# Substitutions in a nanobody against a bacterial DUF302 protein

The target was a DUF302 domain-containing protein from bacteria.

Target sequence: MDQFFILDTPKSFEEASAALQEAVLDQGFGVLAVHDLGNTLRSKGLPFPEQCRIFEVCNPQQAAAVLSTTMALNMALPCRISIYTEAGQTRIGMIRPEAMLASLSADPSLREVARAVEASTTAIIEAAAAWPSVSTSLSG

Starting nanobody, numbered sequentially rather than by an antibody scheme: QLQLVESGGGLVQAGGSMRLSCAASRNVANEHMGWHRQAPGKQRELVAKIHRGDTDYADSVKGRFTISRDNTKNTVYLQMNSLKVEDTAVYYCAAQVDSEYKVYWGQGTQVTVSS

Folding the sequences together gives this model.
Amino acid sequence: MDQFFILDTPKSFEEASAALQEAVLDQGFGVLAVHDLGNTLRSKGLPFPEQCRIFEVCNPQQAAAVLSTTMALNMALPCRISIYTEAGQTRIGMIRPEAMLASLSADPSLREVARAVEASTTAIIEAAAAWPSVSTSLSG
Amino acid sequence: QLQLVESGGGLVQAGGSMRLSCAASRNVANEHMGWHRQAPGKQRELVAKIHRGDTDYADSVKGRFTISRDNTKNTVYLQMNSLKVEDTAVYYCAAQVDSEYKVYWGQGTQVTVSS
Repeated sequence: MDQFFILDTPKSFEEASAALQEAVLDQGFGVLAVHDLGNTLRSKGLPFPEQCRIFEVCNPQQAAAVLSTTMALNMALPCRISIYTEAGQTRIGMIRPEAMLASLSADPSLREVARAVEASTTAIIEAAAAWPSVSTSLSG
Repeated sequence: QLQLVESGGGLVQAGGSMRLSCAASRNVANEHMGWHRQAPGKQRELVAKIHRGDTDYADSVKGRFTISRDNTKNTVYLQMNSLKVEDTAVYYCAAQVDSEYKVYWGQGTQVTVSS
């Protein structure tokens, strides 16, 4: 099983970022933080030509369910979804939550919750990666 | 691998017409296909998309541009009428192949509209 779930998108990096924020809200998740790793590296003087932005996203009910099995799993939360560029292509992806959580805990009750988390984050990524809106007149 | 090759670009006077073609190296009848454009100093924007028989257009080109496809030739077209100087851009063909989670792009074709 591949540890990553990654989709190409025809959207630009900034279009994908806006779409991801919308998809997170549409799925009942919240965006807790956004880290512009690419800008941070460049601001420190490192030659880093690609764009990379990390979104911390959370569904409180799913997070509580994960933590009710073992509090130590907080260190694997919240879910992180990345948007980045590579070889001229915009990509959206994540480490698969099911595999990651299974590697950290053998608790059988975690398995069903972890599958639900991955189903939600997969749906978010798929929605964000879909074709961009044809109405782009709001862009400056 | 899917290859997309655009053709048909060039220089045209404002008010004129031009047709772009995008030839795919294999069957794309069920894939989402579309045209994007990028003018100097601007973000790349979606111009038109087609999925089977469903089409949609950017507001800036509605009524002037028509996307179509010929599945017997694995080719998608963009008919551009009543061209304006602001339509000047590099036009890219794209195909989103859902079963592969991939988007394929052509190399682009320049369209220049002179006043």

Every structure and outcome here was computed, and none was measured.

1. With leucine in place of Tyr57 and arginine in place of Val103, the nanobody was predicted to bind more weakly than the starting design, which remained the incumbent. Tyr57, in CDR2, had only grazed the target's Val134, whereas Val103, in CDR3, had rested against target Asp8, Thr9 and Pro10, with a backbone hydrogen bond to Asp8. The mutant could not be placed reliably, so a dislike of charge at 103 was only an inference.

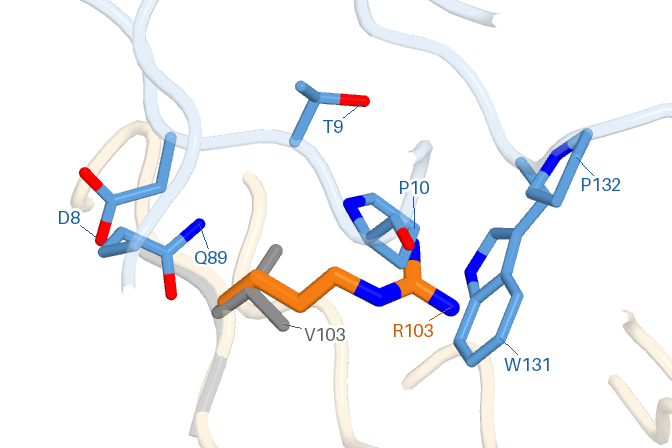
Arginine (orange) in place of Val103 (gray), overlaid on the earlier pose, with target Asp8, Thr9, Pro10 and Trp131 in blue. Here and below, any dashes link polar atoms that lie close in one sampled model; the text counts only contacts that most of the models share.

2. Phenylalanine in place of Tyr57, lysine in place of Tyr101 and tyrosine in place of Val103 were expected to hurt badly, and the incumbent stayed. Tyr101, in CDR3, had lain across Phe5 and Leu7 of a target strand, pairing its backbone with that of Asp8. No dependable complex emerged, though a tyrosine ring may have been too bulky at 103.

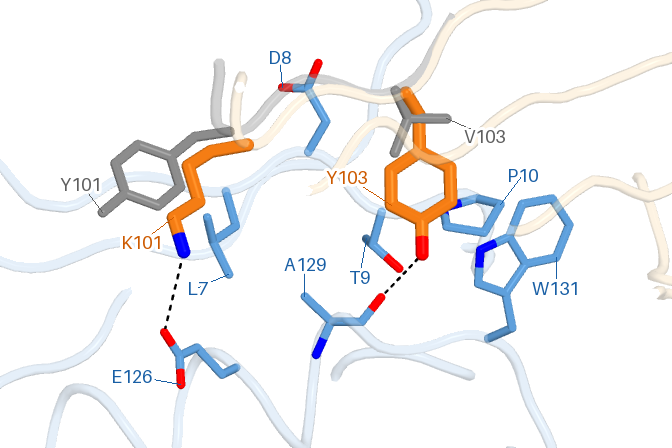
Tyrosine in place of Val103 and lysine in place of Tyr101, with target Leu7, Asp8, Pro10 and Trp131.

3. Alanine in place of Asp56, phenylalanine in place of Tyr57 and leucine in place of Val103 left predicted binding about unchanged, and were not kept. Leucine preserved valine's contacts and also reached the target's Gln89 and Trp131. However, alanine largely gave up Asp56's contact with target Val134, and binder His32 parted from target Trp131. Gains and losses may have cancelled.

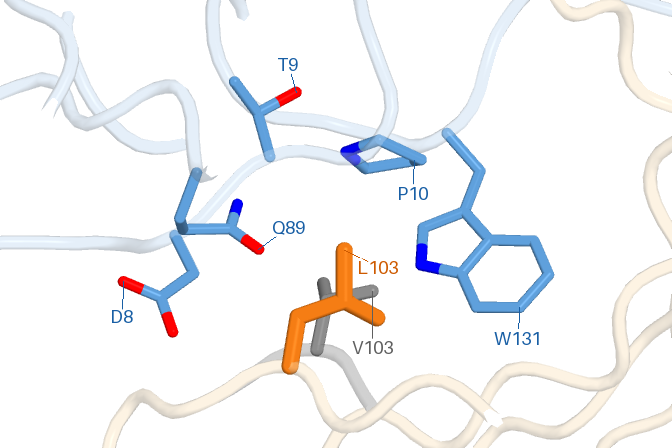
Leucine in place of Val103, with target Asp8, Thr9, Pro10, Gln89 and Trp131.

4. A mutant with lysine in place of Tyr101 and leucine in place of Val103 was predicted to bind far more tightly, and became the incumbent. Leucine again extended to target Gln89 and Trp131, plausibly filling space that valine left open. Lysine still lay against target Phe5 and Leu7, although it lost the backbone pairing and sat near the target's positive Arg96. Each substitution had appeared in a discarded mutant, so the credit belonged to the pair.

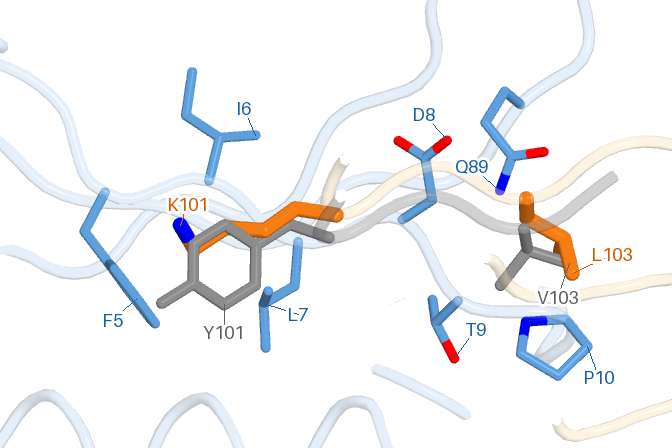
Leucine in place of Val103 and lysine in place of Tyr101, with target Phe5 through Pro10 and Gln89.

5. Isoleucine in place of Thr55, arginine in place of Ala94 and isoleucine in place of Leu103 were expected to hurt greatly, and were dropped. Ala94, at the base of CDR3, had sat against target Trp131. Arginine instead hydrogen-bonded to the backbone of target Pro10, and the nanobody docked differently, perhaps for lack of room. Ile103 retained only target Pro10 and Trp131, while position 55 made no lasting contact.

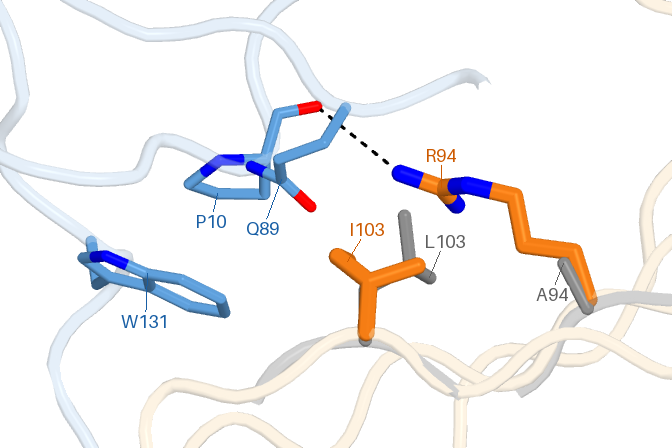
Isoleucine in place of Leu103 and arginine in place of Ala94, with the old binder overlaid on the new pose beside target Pro10, Gln89 and Trp131.

6. Weaker binding was predicted for isoleucine in place of Ala29, leucine in place of Met33 and tryptophan in place of Gln96, so the incumbent held. The two CDR1 positions had little or no contact. Gln96 had hydrogen-bonded to the target's Trp131 and Asp8 backbone, and tryptophan traded those bonds for broader packing. The nanobody shifted, losing contacts with target Pro132, which suggested that added surface could not replace well-placed polar groups.

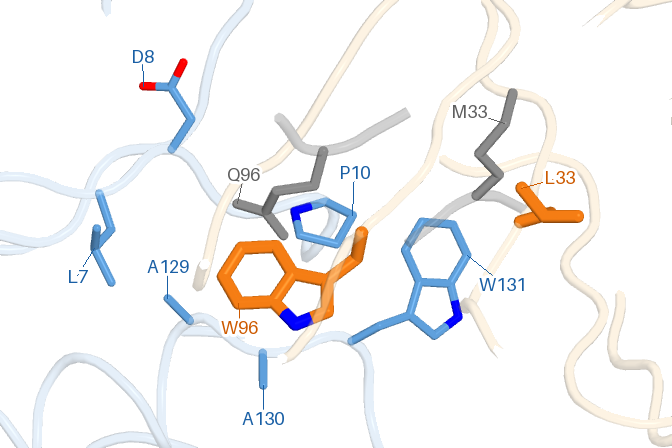
Tryptophan in place of Gln96 and leucine in place of Met33, with target Asp8, Pro10, Ala129, Ala130 and Trp131.

7. With glutamate in place of Lys49, methionine in place of Lys101 and aspartate in place of Leu103, the mutant was predicted to bind far more weakly and was set aside. It had no trustworthy placement. Lys49, in CDR2, had leaned on target Trp131 and hydrogen-bonded to the Pro132 backbone, a donor role that glutamate could not fill. Aspartate at 103 might also have been repelled by target Asp8.

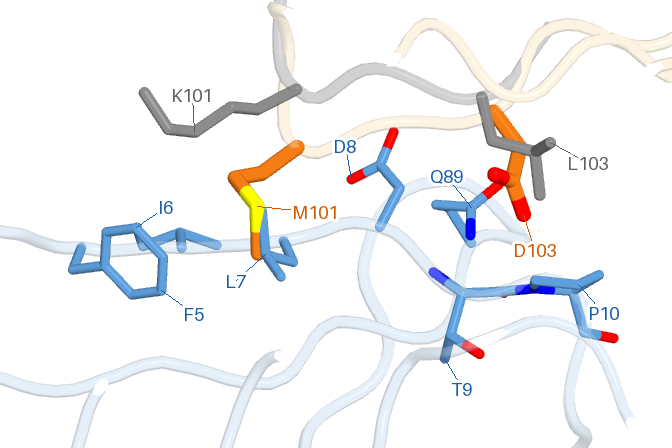
Aspartate in place of Leu103 and methionine in place of Lys101, overlaid on the earlier pose, with target Phe5 through Pro10.

8. Methionine in place of Gly34, methionine in place of Thr55 and tyrosine in place of Lys102 were expected to hurt severely, leaving the incumbent standing. Gly34 had just brushed target Trp131, Thr55 had no regular partner, and Lys102 had sat near the target's like-charged Arg91. These sparse contacts explained little, and the mutant's position was uncertain, though crowding at 34 was possible.

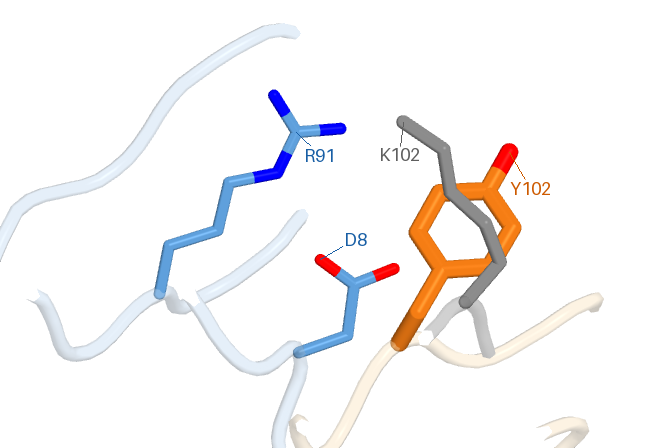
Tyrosine in place of Lys102, overlaid on the earlier pose, with target Asp8 and Arg91.

9. Isoleucine in place of His32, arginine in place of Lys101 and arginine in place of Lys102 were expected to help, and all entered the incumbent. Ile32 kept histidine's contact with target Trp131. Arg101 still covered target Phe5 and Leu7, but added a hydrogen bond to the Ile6 backbone and restored backbone pairing with Asp8. Arg102 formed a salt bridge with that same aspartate, and binder Asp56 gained bonds to the backbones of target Val134 and Ser135. Arginine's reach and extra hydrogen-bond donors may have outweighed the positive target charges nearby.

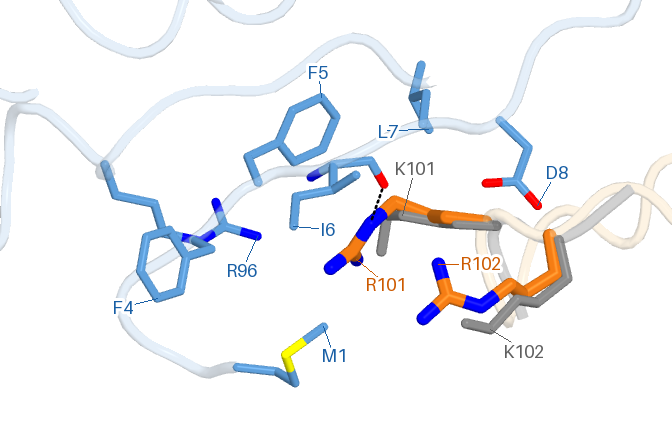
Arginine in place of both Lys101 and Lys102, with target Phe5, Ile6, Leu7, Asp8 and Arg96.

10. Arginine in place of Gln96, lysine in place of Arg102 and valine in place of Leu103 gave a mutant predicted to bind much more weakly, and it was rejected. Each position surrendered something on the target: 96 its hydrogen bond to Trp131, 102 its salt bridge with Asp8, and 103 its packing against Pro10, Gln89 and Trp131. Binder Lys49 and Asp56 also lost their bonds to the target backbone, so no single cause stood out.

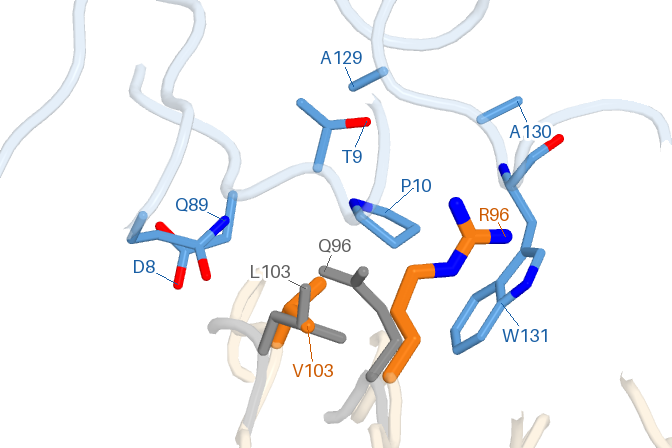
Valine in place of Leu103 and arginine in place of Gln96, with target Asp8, Pro10, Gln89 and Trp131.

11. Valine in place of Met33 and threonine in place of Gly53 were expected to be roughly neutral, and the incumbent was retained. Position 33 only skimmed target Trp131 with either side chain, and position 53, in CDR2, never settled against the target. Presumably neither had much to gain or lose.

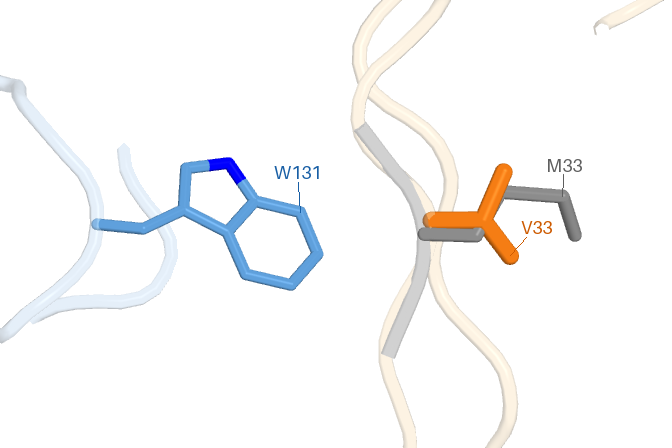
Valine in place of Met33, with target Trp131.

12. For threonine in place of Tyr57, aspartate in place of Ala94 and serine in place of Ala95, much weaker binding was predicted, and none was kept. Tyr57 and Ala95 had made only glancing contacts, while Ala94 had pressed against target Trp131. Burying a charge beside that ring would probably be costly, but there was no convincing model of the complex to confirm it.

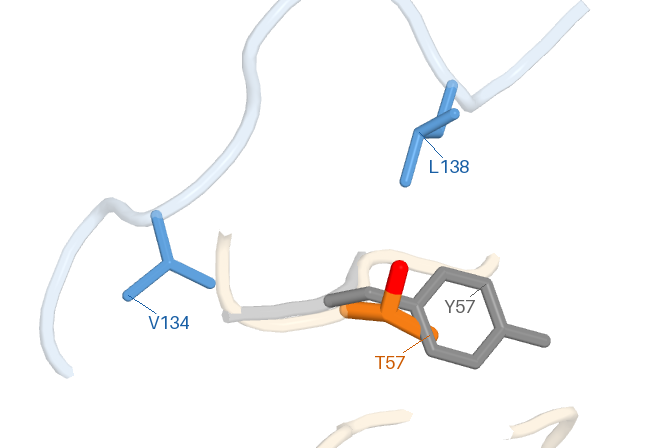
Threonine in place of Tyr57, overlaid on the earlier pose, with target Val134 and Leu138.

13. Valine in place of Asp56, tyrosine in place of Ala58 and histidine in place of Arg102 were expected to hurt heavily, so the incumbent carried on. The mutant found no clear binding position. Valine could not have reproduced aspartate's bonds to the backbones of target Val134 and Ser135, and a mostly neutral histidine probably forfeited the salt bridge with target Asp8. Ala58 had scarcely met the target.

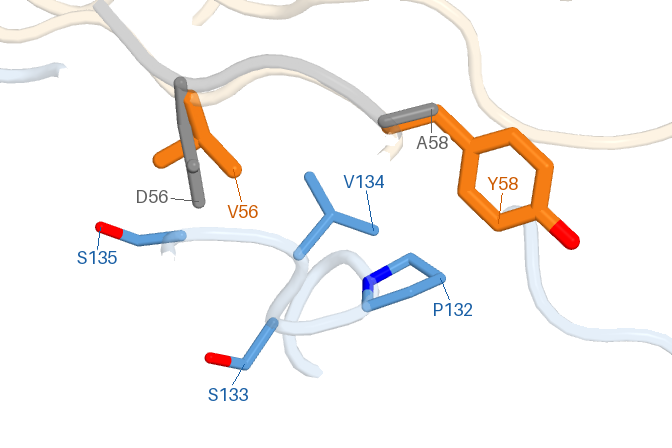
Valine in place of Asp56 and tyrosine in place of Ala58, overlaid on the earlier pose, with target Pro132 through Ser135.

14. The mutant with isoleucine in place of Thr55 and methionine in place of Ala94 was predicted to bind far more weakly, and was discarded. Methionine still touched target Trp131, but binder Leu46 lost target Pro132 and binder Asp56 lost target Ser135. The longer side chain may have nudged this loop away. Ile55 made no lasting contact, yet it also appeared in mutant 5 and could not be cleared of blame.

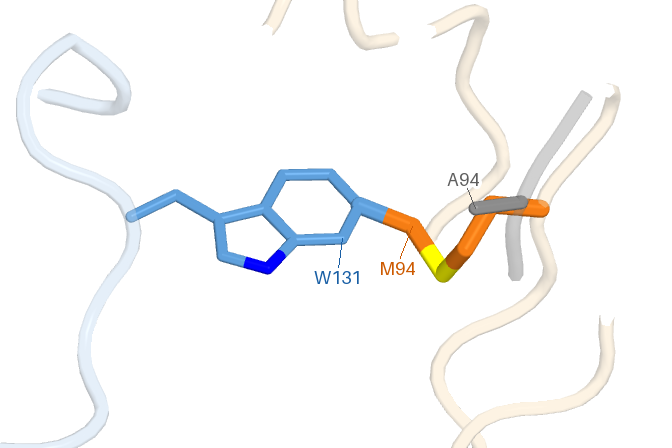
Methionine in place of Ala94, with target Trp131.

15. With threonine in place of Gly53, lysine in place of Asp98 and methionine in place of Leu103, the mutant was predicted to bind more tightly and became the incumbent. The contacts did not explain why: methionine kept all of leucine's partners, positions 53 and 98 had no steady ones, and binder Ala94 lost its packing against target Trp131. A more flexible fit at 103 or longer-range attraction from Lys98 might have contributed.

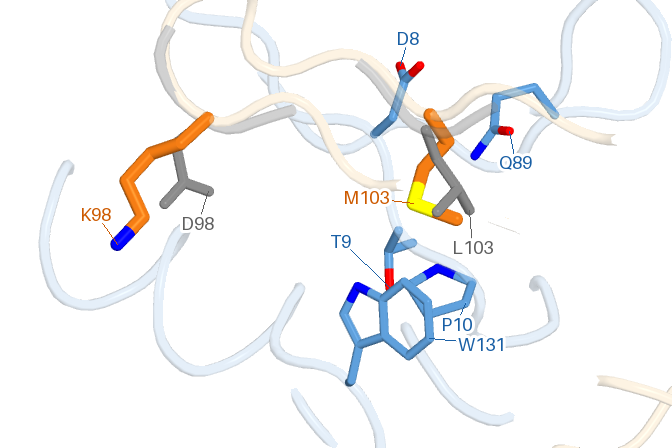
Methionine in place of Leu103 and lysine in place of Asp98, with target Asp8, Thr9, Pro10, Gln89 and Trp131.

Mutant 15 was the best design overall, predicted to bind far more tightly than the start through a confidently modelled interface. It carried Ile32, Thr53, Lys98, Arg101, Arg102 and Met103.

Final sequence: QLQLVESGGGLVQAGGSMRLSCAASRNVANEIMGWHRQAPGKQRELVAKIHRTDTDYADSVKGRFTISRDNTKNTVYLQMNSLKVEDTAVYYCAAQVKSERRMYWGQGTQVTVSS

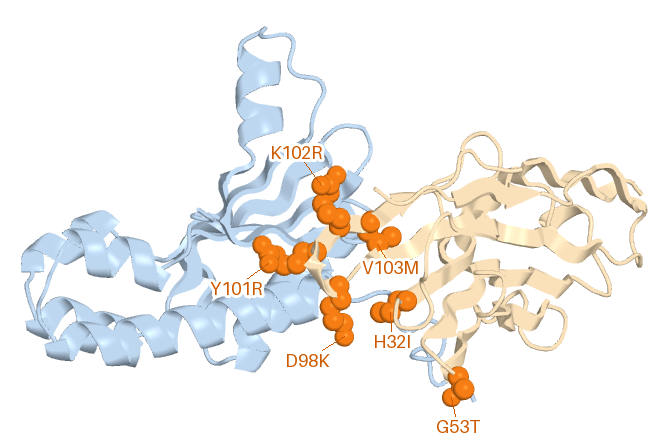
The final complex, with the target pale blue, the nanobody pale orange and side chains that differ from the start as orange spheres.

The predictions favored a binder that followed the target from Phe5 to Pro10 while surrounding its Trp131. In CDR3, that meant arginines at 101 and 102 along the target strand, hydrogen-bonding glutamine at 96, and nonpolar leucine or methionine at 103, long enough to reach target Gln89 and Trp131. The binder's Ile32, His36 and Leu46 lined that tryptophan, its Trp105 met target Pro10 and Gln89, and its Lys49 and Asp56 hydrogen-bonded to the target loop from Pro132 to Ser135. Although no substitution was tested alone, the predictions argued against charged or aromatic residues at 103, anything larger than alanine at 94, and giving up the hydrogen bonds at 49, 56 and 96.